Nanobody mutations at a mixed polar and nonpolar site on CdaR

This site on the carbohydrate diacid transcriptional activator CdaR from Haploplasma axanthum posed a problem of mixed chemistry. Its strands, connecting loop and neighboring helices placed greasy side chains close to amides and charged groups. A binder had to cover nonpolar surface while leaving the polar groups with a hydrogen-bonding partner or access to water.

The target sequence, possibly a single domain of the protein, was: MQFIYFEMKTKINEYSNIIIEIFSQAIDIDNYLINDYNMIIFFNYSTGGIKELVESLASDIYSKFLVYESINYKNKEELEQALKIFLKVKDKLAYNKVYLDNKIFLSEISEVTEDVKKLVLSEYYKDKEMYKTIKIFLENNQNASNASKELFLHRNTLNQRLDKFQVITGFNVKNFIDGYLIYQIVK

The starting nanobody (VHH) was: QVQLQQSGGGLVQAGGSLRLSCAASGRTFSDYSMGWFRQAPGKEREFVGGINWSGSFTTYADSVRGRFTISRDDAKATVYLQMNSLKPEDTAVYYCATFKYDYVGVSESFYDIWGQGTQVTVSS

Co-folded model of the target and the binder:
């Protein structure tokens, strides 16, 4: 289950029906919360294409806004915890930007606090074994053979850990940019 | 814990007006956003409108927009639903409910504490 956070400089209630209509082209909206300048949309399923719909919305509304798409959470409790953290840190984001994944969010947030690390790393926040695995992999120039030797792991075990990390967080540390971003918060 | 006591309602001719009240007991009324819901016979409960805890934001279902107005009086710990230009399709049991965040939720699943319900009947 996921959430999308949407915020405008102008009062949102004129546009709430349009926003819901546009996002329902890509997501199966479960419910939403709304206030003067922001909306939080909850969903369990996406067909993709959210980026194109957000670009269409910017064209139609002709107003500056901020959009954040969360990762997928396994239950309501984890989603609610992540939402509370996001609401605390959202003011560190540049306004008039679209953050449709945590790679963009992490690369552009003005300050990487422990709350930001918790939001990005999800269940792996302060996971000593995962931090060690990723750190050693990256310090071995993303060489799985050398990293698995240093970790005293079979290569298949190392690859399974990195794959699981990607499924949960969205970061592929075999990719240079993803690895660079994660290295800055696990080192 | 807060309790909600509803009042108002009754029978009215189409085109008429009614004012529903939802009074909270307890000291924490100003810490709650308030929602209004209704349930017609044989139908699911539906969102009517809501007001956030500061009173700065209200929103309404399309079916009632322009006819219904929500207000709050923190001194009396009461939220009101003013219903104007009533139609037979507005016939339902109306419920008020509390929400502990400064948002209006459009789903009944957001709301914790519910009033007992008030019947509104609009005759042709």
């Amino acid at each position: 289950m996921q959430f999308i956070y949407f915020e405008m400089k102008t009062k949102i209630n004129e546009y709430s029906n349009i926003i819901i209509e546009i996002f329902s082209q890509a997501i199966d909206i479960d419910n939403y919360l709304i206030n003067d300048y922001n909306m939080i949309i909850f969903f369990n399923y996406s067909t993709g294409g959210i980026k194109e719909l957000v670009e269409s919305l910017a064209s139609d509304i002709y107003s500056k806004f901020l959009v954040y798409e969360s990762i997928n959470y396994k239950n309501k409790e984890e989603l609610e915890q992540a939402l509370k953290i996001f609401l605390k840190v959202k003011d560190k984001l540049a306004y008039n930007k679209v953050y449709l994944d945590n790679k963009i969010f992490l690369s552009e947030i003005s300050e990487v606090t422990e709350d930001v690390k918790k939001l990005v790393l999800s269940e792996y926040y302060k996971d000593k074994e995962m931090y060690k695995t990723i750190k050693i992999f990256l310090e071995n120039n993303q060489n799985a053979s050398n990293a698995s030797k240093e970790l005293f792991l079979h290569r298949n075990t190392l690859n399974q850990r990195l794959d699981k990390f990607q499924v949960i967080t969205g970061f592929n540390v075999k990719n240079f940019i993803d690895g660079y971003l994660i290295y800055q918060i696990v080192k | 814990q807060v309790q909600l006591q509803q009042s108002g309602g009754g029978l009215v001719q189409a085109g008429g007006s009614l004012r529903l009240s939802c009074a909270a007991s307890g000291r924490t009324f100003s810490d709650y956003s308030m929602g209004w819901f209704r349930q017609a016979p044989g139908k699911e409960r539906e969102f009517v409108g809501g007001i956030n805890w500061s009173g700065s934001f209200t929103t309404y279902a399309d079916s009632v927009r322009g006819r219904f107005t929500i207000s709050r009086d923190d001194a009396k710990a009461t939220v009101y639903l003013q219903m104007n230009s009533l139609k037979p399709e507005d016939t339902a049991v109306y419920y008020c409910a509390t929400f502990k965040y400064d948002y209006v939720g459009v789903s009944e699943s957001f709301y914790d504490i519910w009033g007992q319900g008030t019947q509104v009947t609009v005759s042709s």

All structures, and every gain or loss in binding, were computed predictions that no experiment checked. Residues are numbered sequentially along each chain, without an antibody numbering scheme. Each step was compared with the parent sequence, meaning the best design up to that point.

In the starting model, the binder's CDR2 addressed the target's loop: N52 hydrogen bonded to target N35, S56 did so to target D36, and F57 rested on both and on target N13 and I34. CDR3 lay along the strands. Binder D102 and V104 made backbone hydrogen bonds to target N35 and I34, respectively, while binder F99, Y103 and F110 gathered around target L33.

The first step, D102Y+V104S, was predicted to diminish binding greatly. The variant could not be placed on the target with confidence, so it had no trustworthy contacts to inspect. Both original residues had bonded through the main chain, which a substitution retains in principle. The new side chains may have disturbed the loop shape that aligned those bonds, but the pair did not reveal which was responsible.

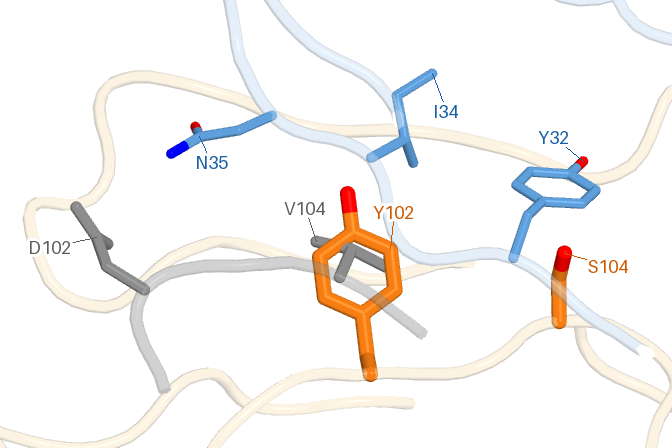
D102Y+V104S laid onto the parent's pose near target Y32, I34 and N35, with old side chains gray, new ones orange and target residues blue. Only one of the repeated predictions is pictured each time, with dashes for its possible hydrogen bonds; some don't hold up in repeat predictions, and the text doesn't count them.

V104S+S109K was also computed to be highly unfavorable. Binder S109 had only grazed target N31, whereas V104 had paired backbone to backbone with target I34, and no reliable pose remained after the change. The recurrence of V104S cast suspicion on it, since serine favors an extended backbone less than valine does. A contribution from the new lysine could not be excluded.

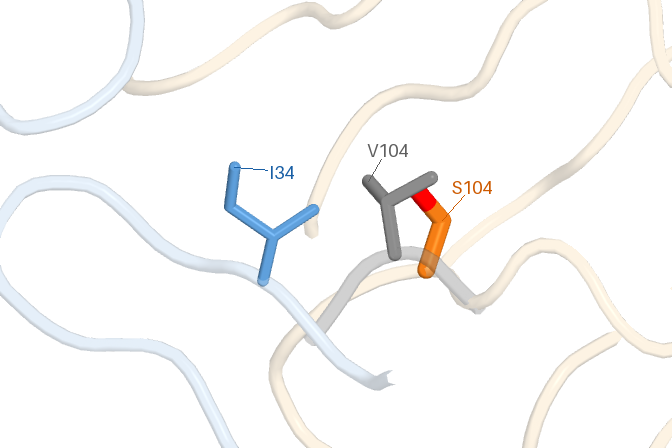
V104S laid onto the parent's pose beside target I34.

For V104R alone, the predicted effect was strongly negative. The model again settled on no convincing complex, and this time a single mutation was enough. Arginine could supply the same backbone groups to target I34, so the trouble presumably lay in its side chain. Compact, nonpolar, beta-branched valine may have supported the strand-like pairing in a way that neither arginine nor serine could.

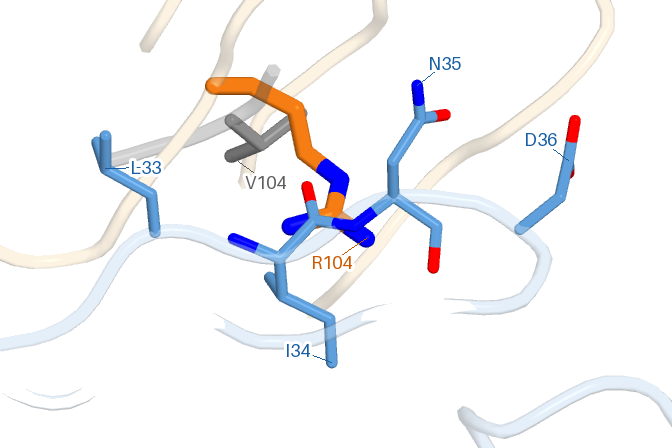
V104R laid onto the parent's pose among target L33, I34, N35 and D36.

G105Y made the nanobody far less likely to bind, by the model. The binder's glycine had merely brushed target Y32 and L33, and the tyrosine variant had no dependable pose. Such light contact did not necessarily mean spare room. Glycine can sit very close to another chain and adopt backbone angles that other residues resist, and either property might have mattered here.

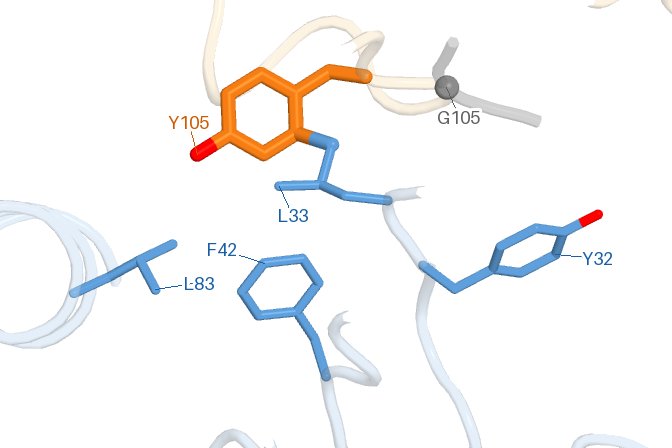
G105Y shown with target Y32, L33, F42 and L83.

Y103F+S107N was predicted to boost binding. Binder F103 kept the tyrosine's packing against target L33, I34, N35, N38 and I40, although losing the hydroxyl cost the hydrogen bond to N38. Binder N107 settled against target N31, which serine had scarcely reached, and binder N52 gained a hydrogen bond to target D36. A plain ring might have suited this partly greasy spot by avoiding the cost of stripping water from a hydroxyl, but the mutations were not separated. Both entered the parent sequence.

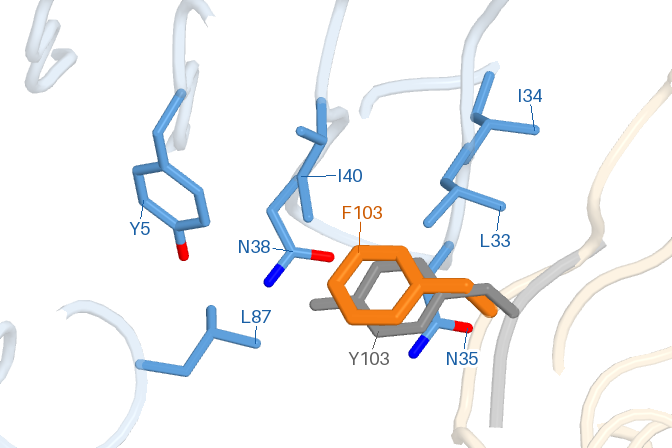
Y103F shown with target Y5, L33, I34, N35, N38, I40 and L87.

D102W+F110Y was predicted to be very harmful, and the parent sequence stood. In that parent, binder D102 had hydrogen bonded to target N35 through its backbone and apparently its side chain too, while F110 had covered target N31, Y32, L33 and F42. The variant yielded no credible arrangement. Tryptophan could have crowded the target's loop, or the added hydroxyl could have been awkward against nonpolar side chains.

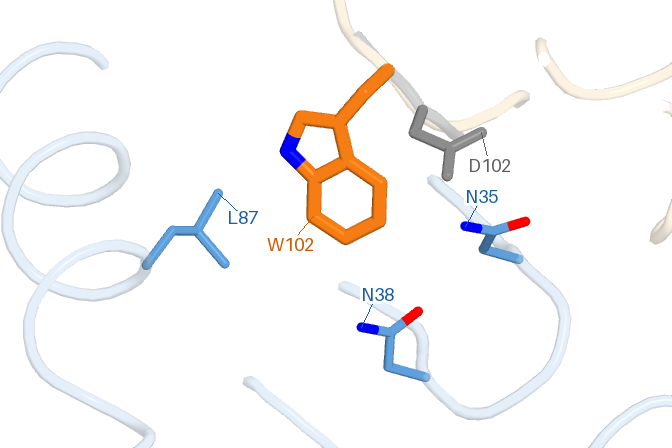
D102W laid onto the parent's pose near target N35, N38 and L87.

The computed effect of G105R was sharply negative. The glycine's faint contact with target Y32 and L33 again gave way to a complex that could not be modelled confidently. Because a rigid aromatic and a flexible cation had fared alike, the likeliest inference was a need for glycine's small size or backbone freedom. Small replacements were not tried.

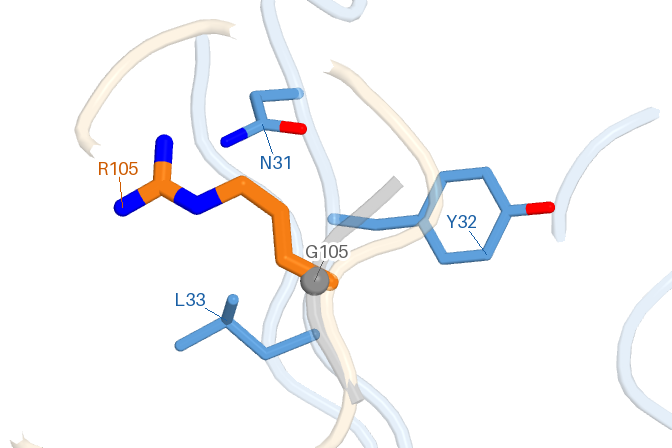
G105R shown with target N31, Y32 and L33.

W53R+Y101F was computed to be favorable. Neither tryptophan nor arginine at binder position 53 touched the target consistently. Y101 had also lacked a steady contact, but F101 lay against L83, K84 and L87 on a target helix, where leucines and the hydrocarbon stem of a lysine offered a natural surface for a phenyl ring.

The surroundings shifted too. Binder K100 formed a salt bridge with target E80, F103 reached target L87, and N52 packed against target N35. Meanwhile, binder N52 lost its hydrogen bond to target D36, and V106 came off target Y32. The contacts suggested Y101F as the main contributor, although an indirect effect of W53R remained possible. Both were carried forward.

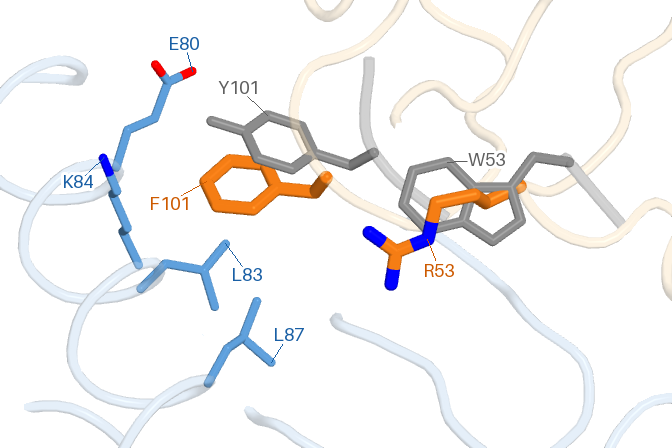
Y101F+W53R shown with target E80, L83, K84 and L87.

With F99M, the nanobody became more likely to bind, by the model. Binder position 99 packed against target L33 both before and after, so the contacts did not explain the gain. Methionine is nonpolar but more flexible than phenylalanine, and it may have fitted more comfortably among the nearby rings. The mutation joined the parent sequence.

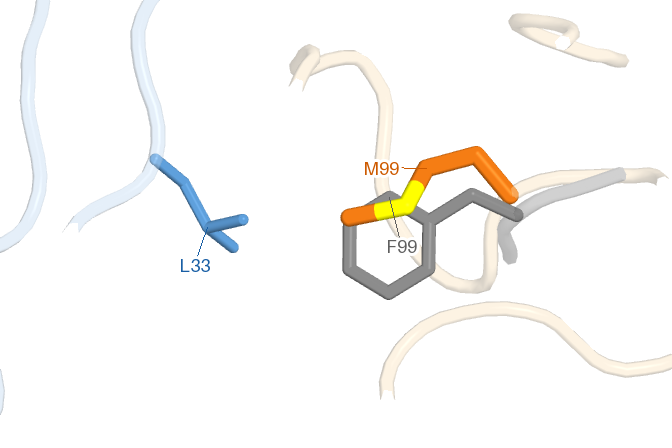
F99M beside target L33.

N107S, a return to the starting residue, was predicted to be harmless but no real help. In this parent the binder's asparagine made only glancing contact with target N31, and serine formed a hydrogen bond to it. That bond may simply have replaced one to water. The result hinted that Y103F had mattered more in the earlier pair, though the background had since changed. N107 was retained.

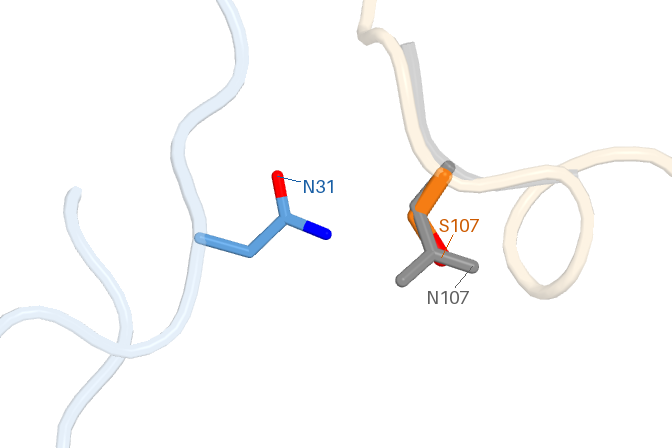
N107S beside target N31.

F110L left predicted binding about the same. Leucine preserved the binder's contacts with target L33 and F42 while giving up the one with N31. Covering the nonpolar residues therefore seemed to be this position's main job, and an aromatic ring was not required for it. The parent sequence kept F110.

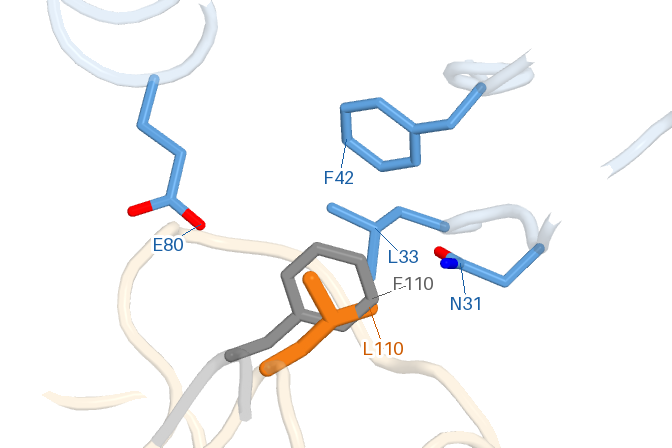
F110L shown with target N31, L33, F42 and E80.

F101W+F103Y was predicted to diminish binding and was not kept. Binder W101 retained the contacts with target E80, L83, K84 and L87 and extended to L33. Y103 recovered the hydrogen bond to target N38 but lost touch with M39 and L87, and binder N52 stopped packing against target N35. The larger ring and restored hydroxyl may have disturbed a close fit around L87. Whichever mutation was responsible, the added contact and hydrogen bond did not compensate.

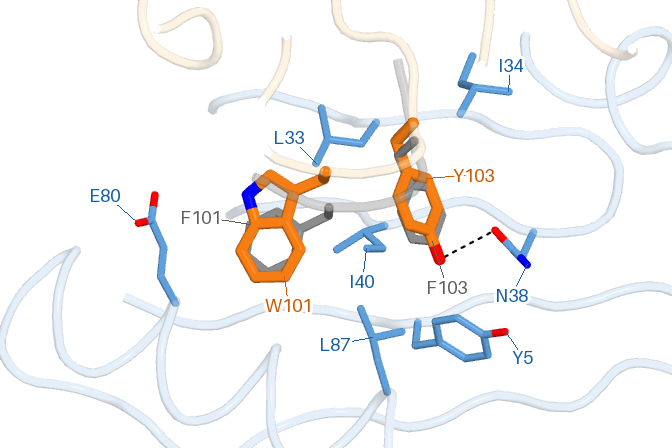
F101W+F103Y shown with target Y5, L33, I34, N38, I40, E80 and L87.

K100H+V106P was computed to be roughly neutral, so the parent sequence was unchanged. The binder lost its salt bridge to target E80, with histidine only skimming E80 and K84. Binder P106 packed against target Y32, where valine had just grazed N31, and F110 gained contact with target E80. Either the salt bridge was worth little, as is common for exposed ones, or the new packing offset its loss.

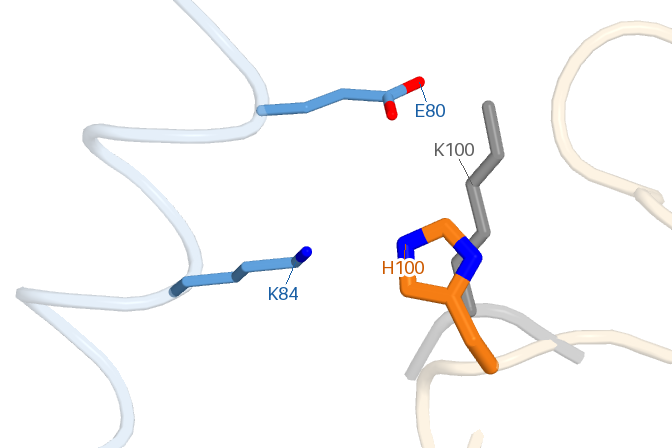
K100H shown with target E80 and K84.

N52S had no appreciable predicted effect. In this parent, binder N52 had hydrogen bonded to target N35 and D36 and packed against N35, whereas the shorter serine hardly reached N35. Binder D102 picked up a further hydrogen bond to that target residue, which may have compensated. N52 stayed in place.

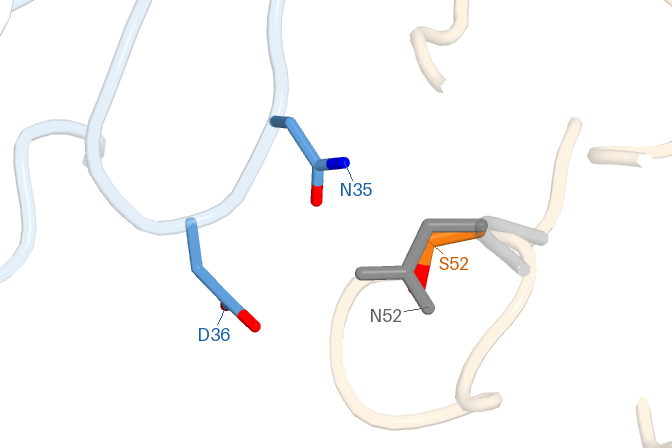
N52S shown with target N35 and D36.

D102N+F103V was predicted to be severely harmful, leaving the parent sequence as it was. Binder D102 had made its backbone bond to target N35, and F103 had spanned target L33, I34, N35, N38, M39, I40 and L87. No reliable pose survived. Valine was probably too small to cover that surface, but the lost charge might also have mattered. Every variant that replaced D102 had fared badly, always with another mutation alongside.

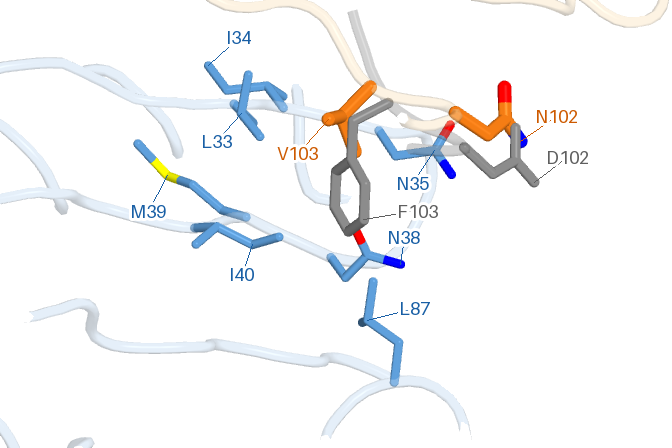
D102N+F103V shown with target L33, I34, N35, N38, M39, I40 and L87.

The best design overall carried W53R+F99M+Y101F+Y103F+S107N. It was predicted to bind far better than the starting nanobody, and its interface was modelled with confidence.

Its sequence was: QVQLQQSGGGLVQAGGSLRLSCAASGRTFSDYSMGWFRQAPGKEREFVGGINRSGSFTTYADSVRGRFTISRDDAKATVYLQMNSLKPEDTAVYYCATMKFDFVGVNESFYDIWGQGTQVTVSS

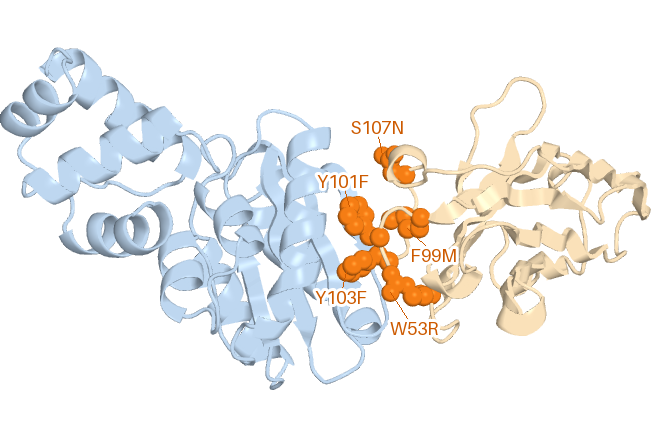
The whole final complex, with the target pale blue, the binder pale orange and side chains that differ from the start as orange spheres.

The predictions favored a binder that paired its backbone with target I34 and N35 and surrounded that pairing with well-fitted nonpolar side chains. The preferred designs had phenylalanine at binder position 103 over the strands, phenylalanine at 101 against target L83, K84 and L87, and methionine at 99 on target L33. Either phenylalanine or leucine served at 110, over target L33 and F42. Binder S56 and F57 held the target's loop in both the starting and final models but were never varied, while the polar contacts at binder positions 52, 100 and 107 appeared negotiable.

The models argued for keeping binder V104 and G105 and, less certainly, D102. They argued against arginine at 104, bulky residues at 105, and trading the fit of the two phenylalanines at 101 and 103 for extra bulk and a hydrogen bond.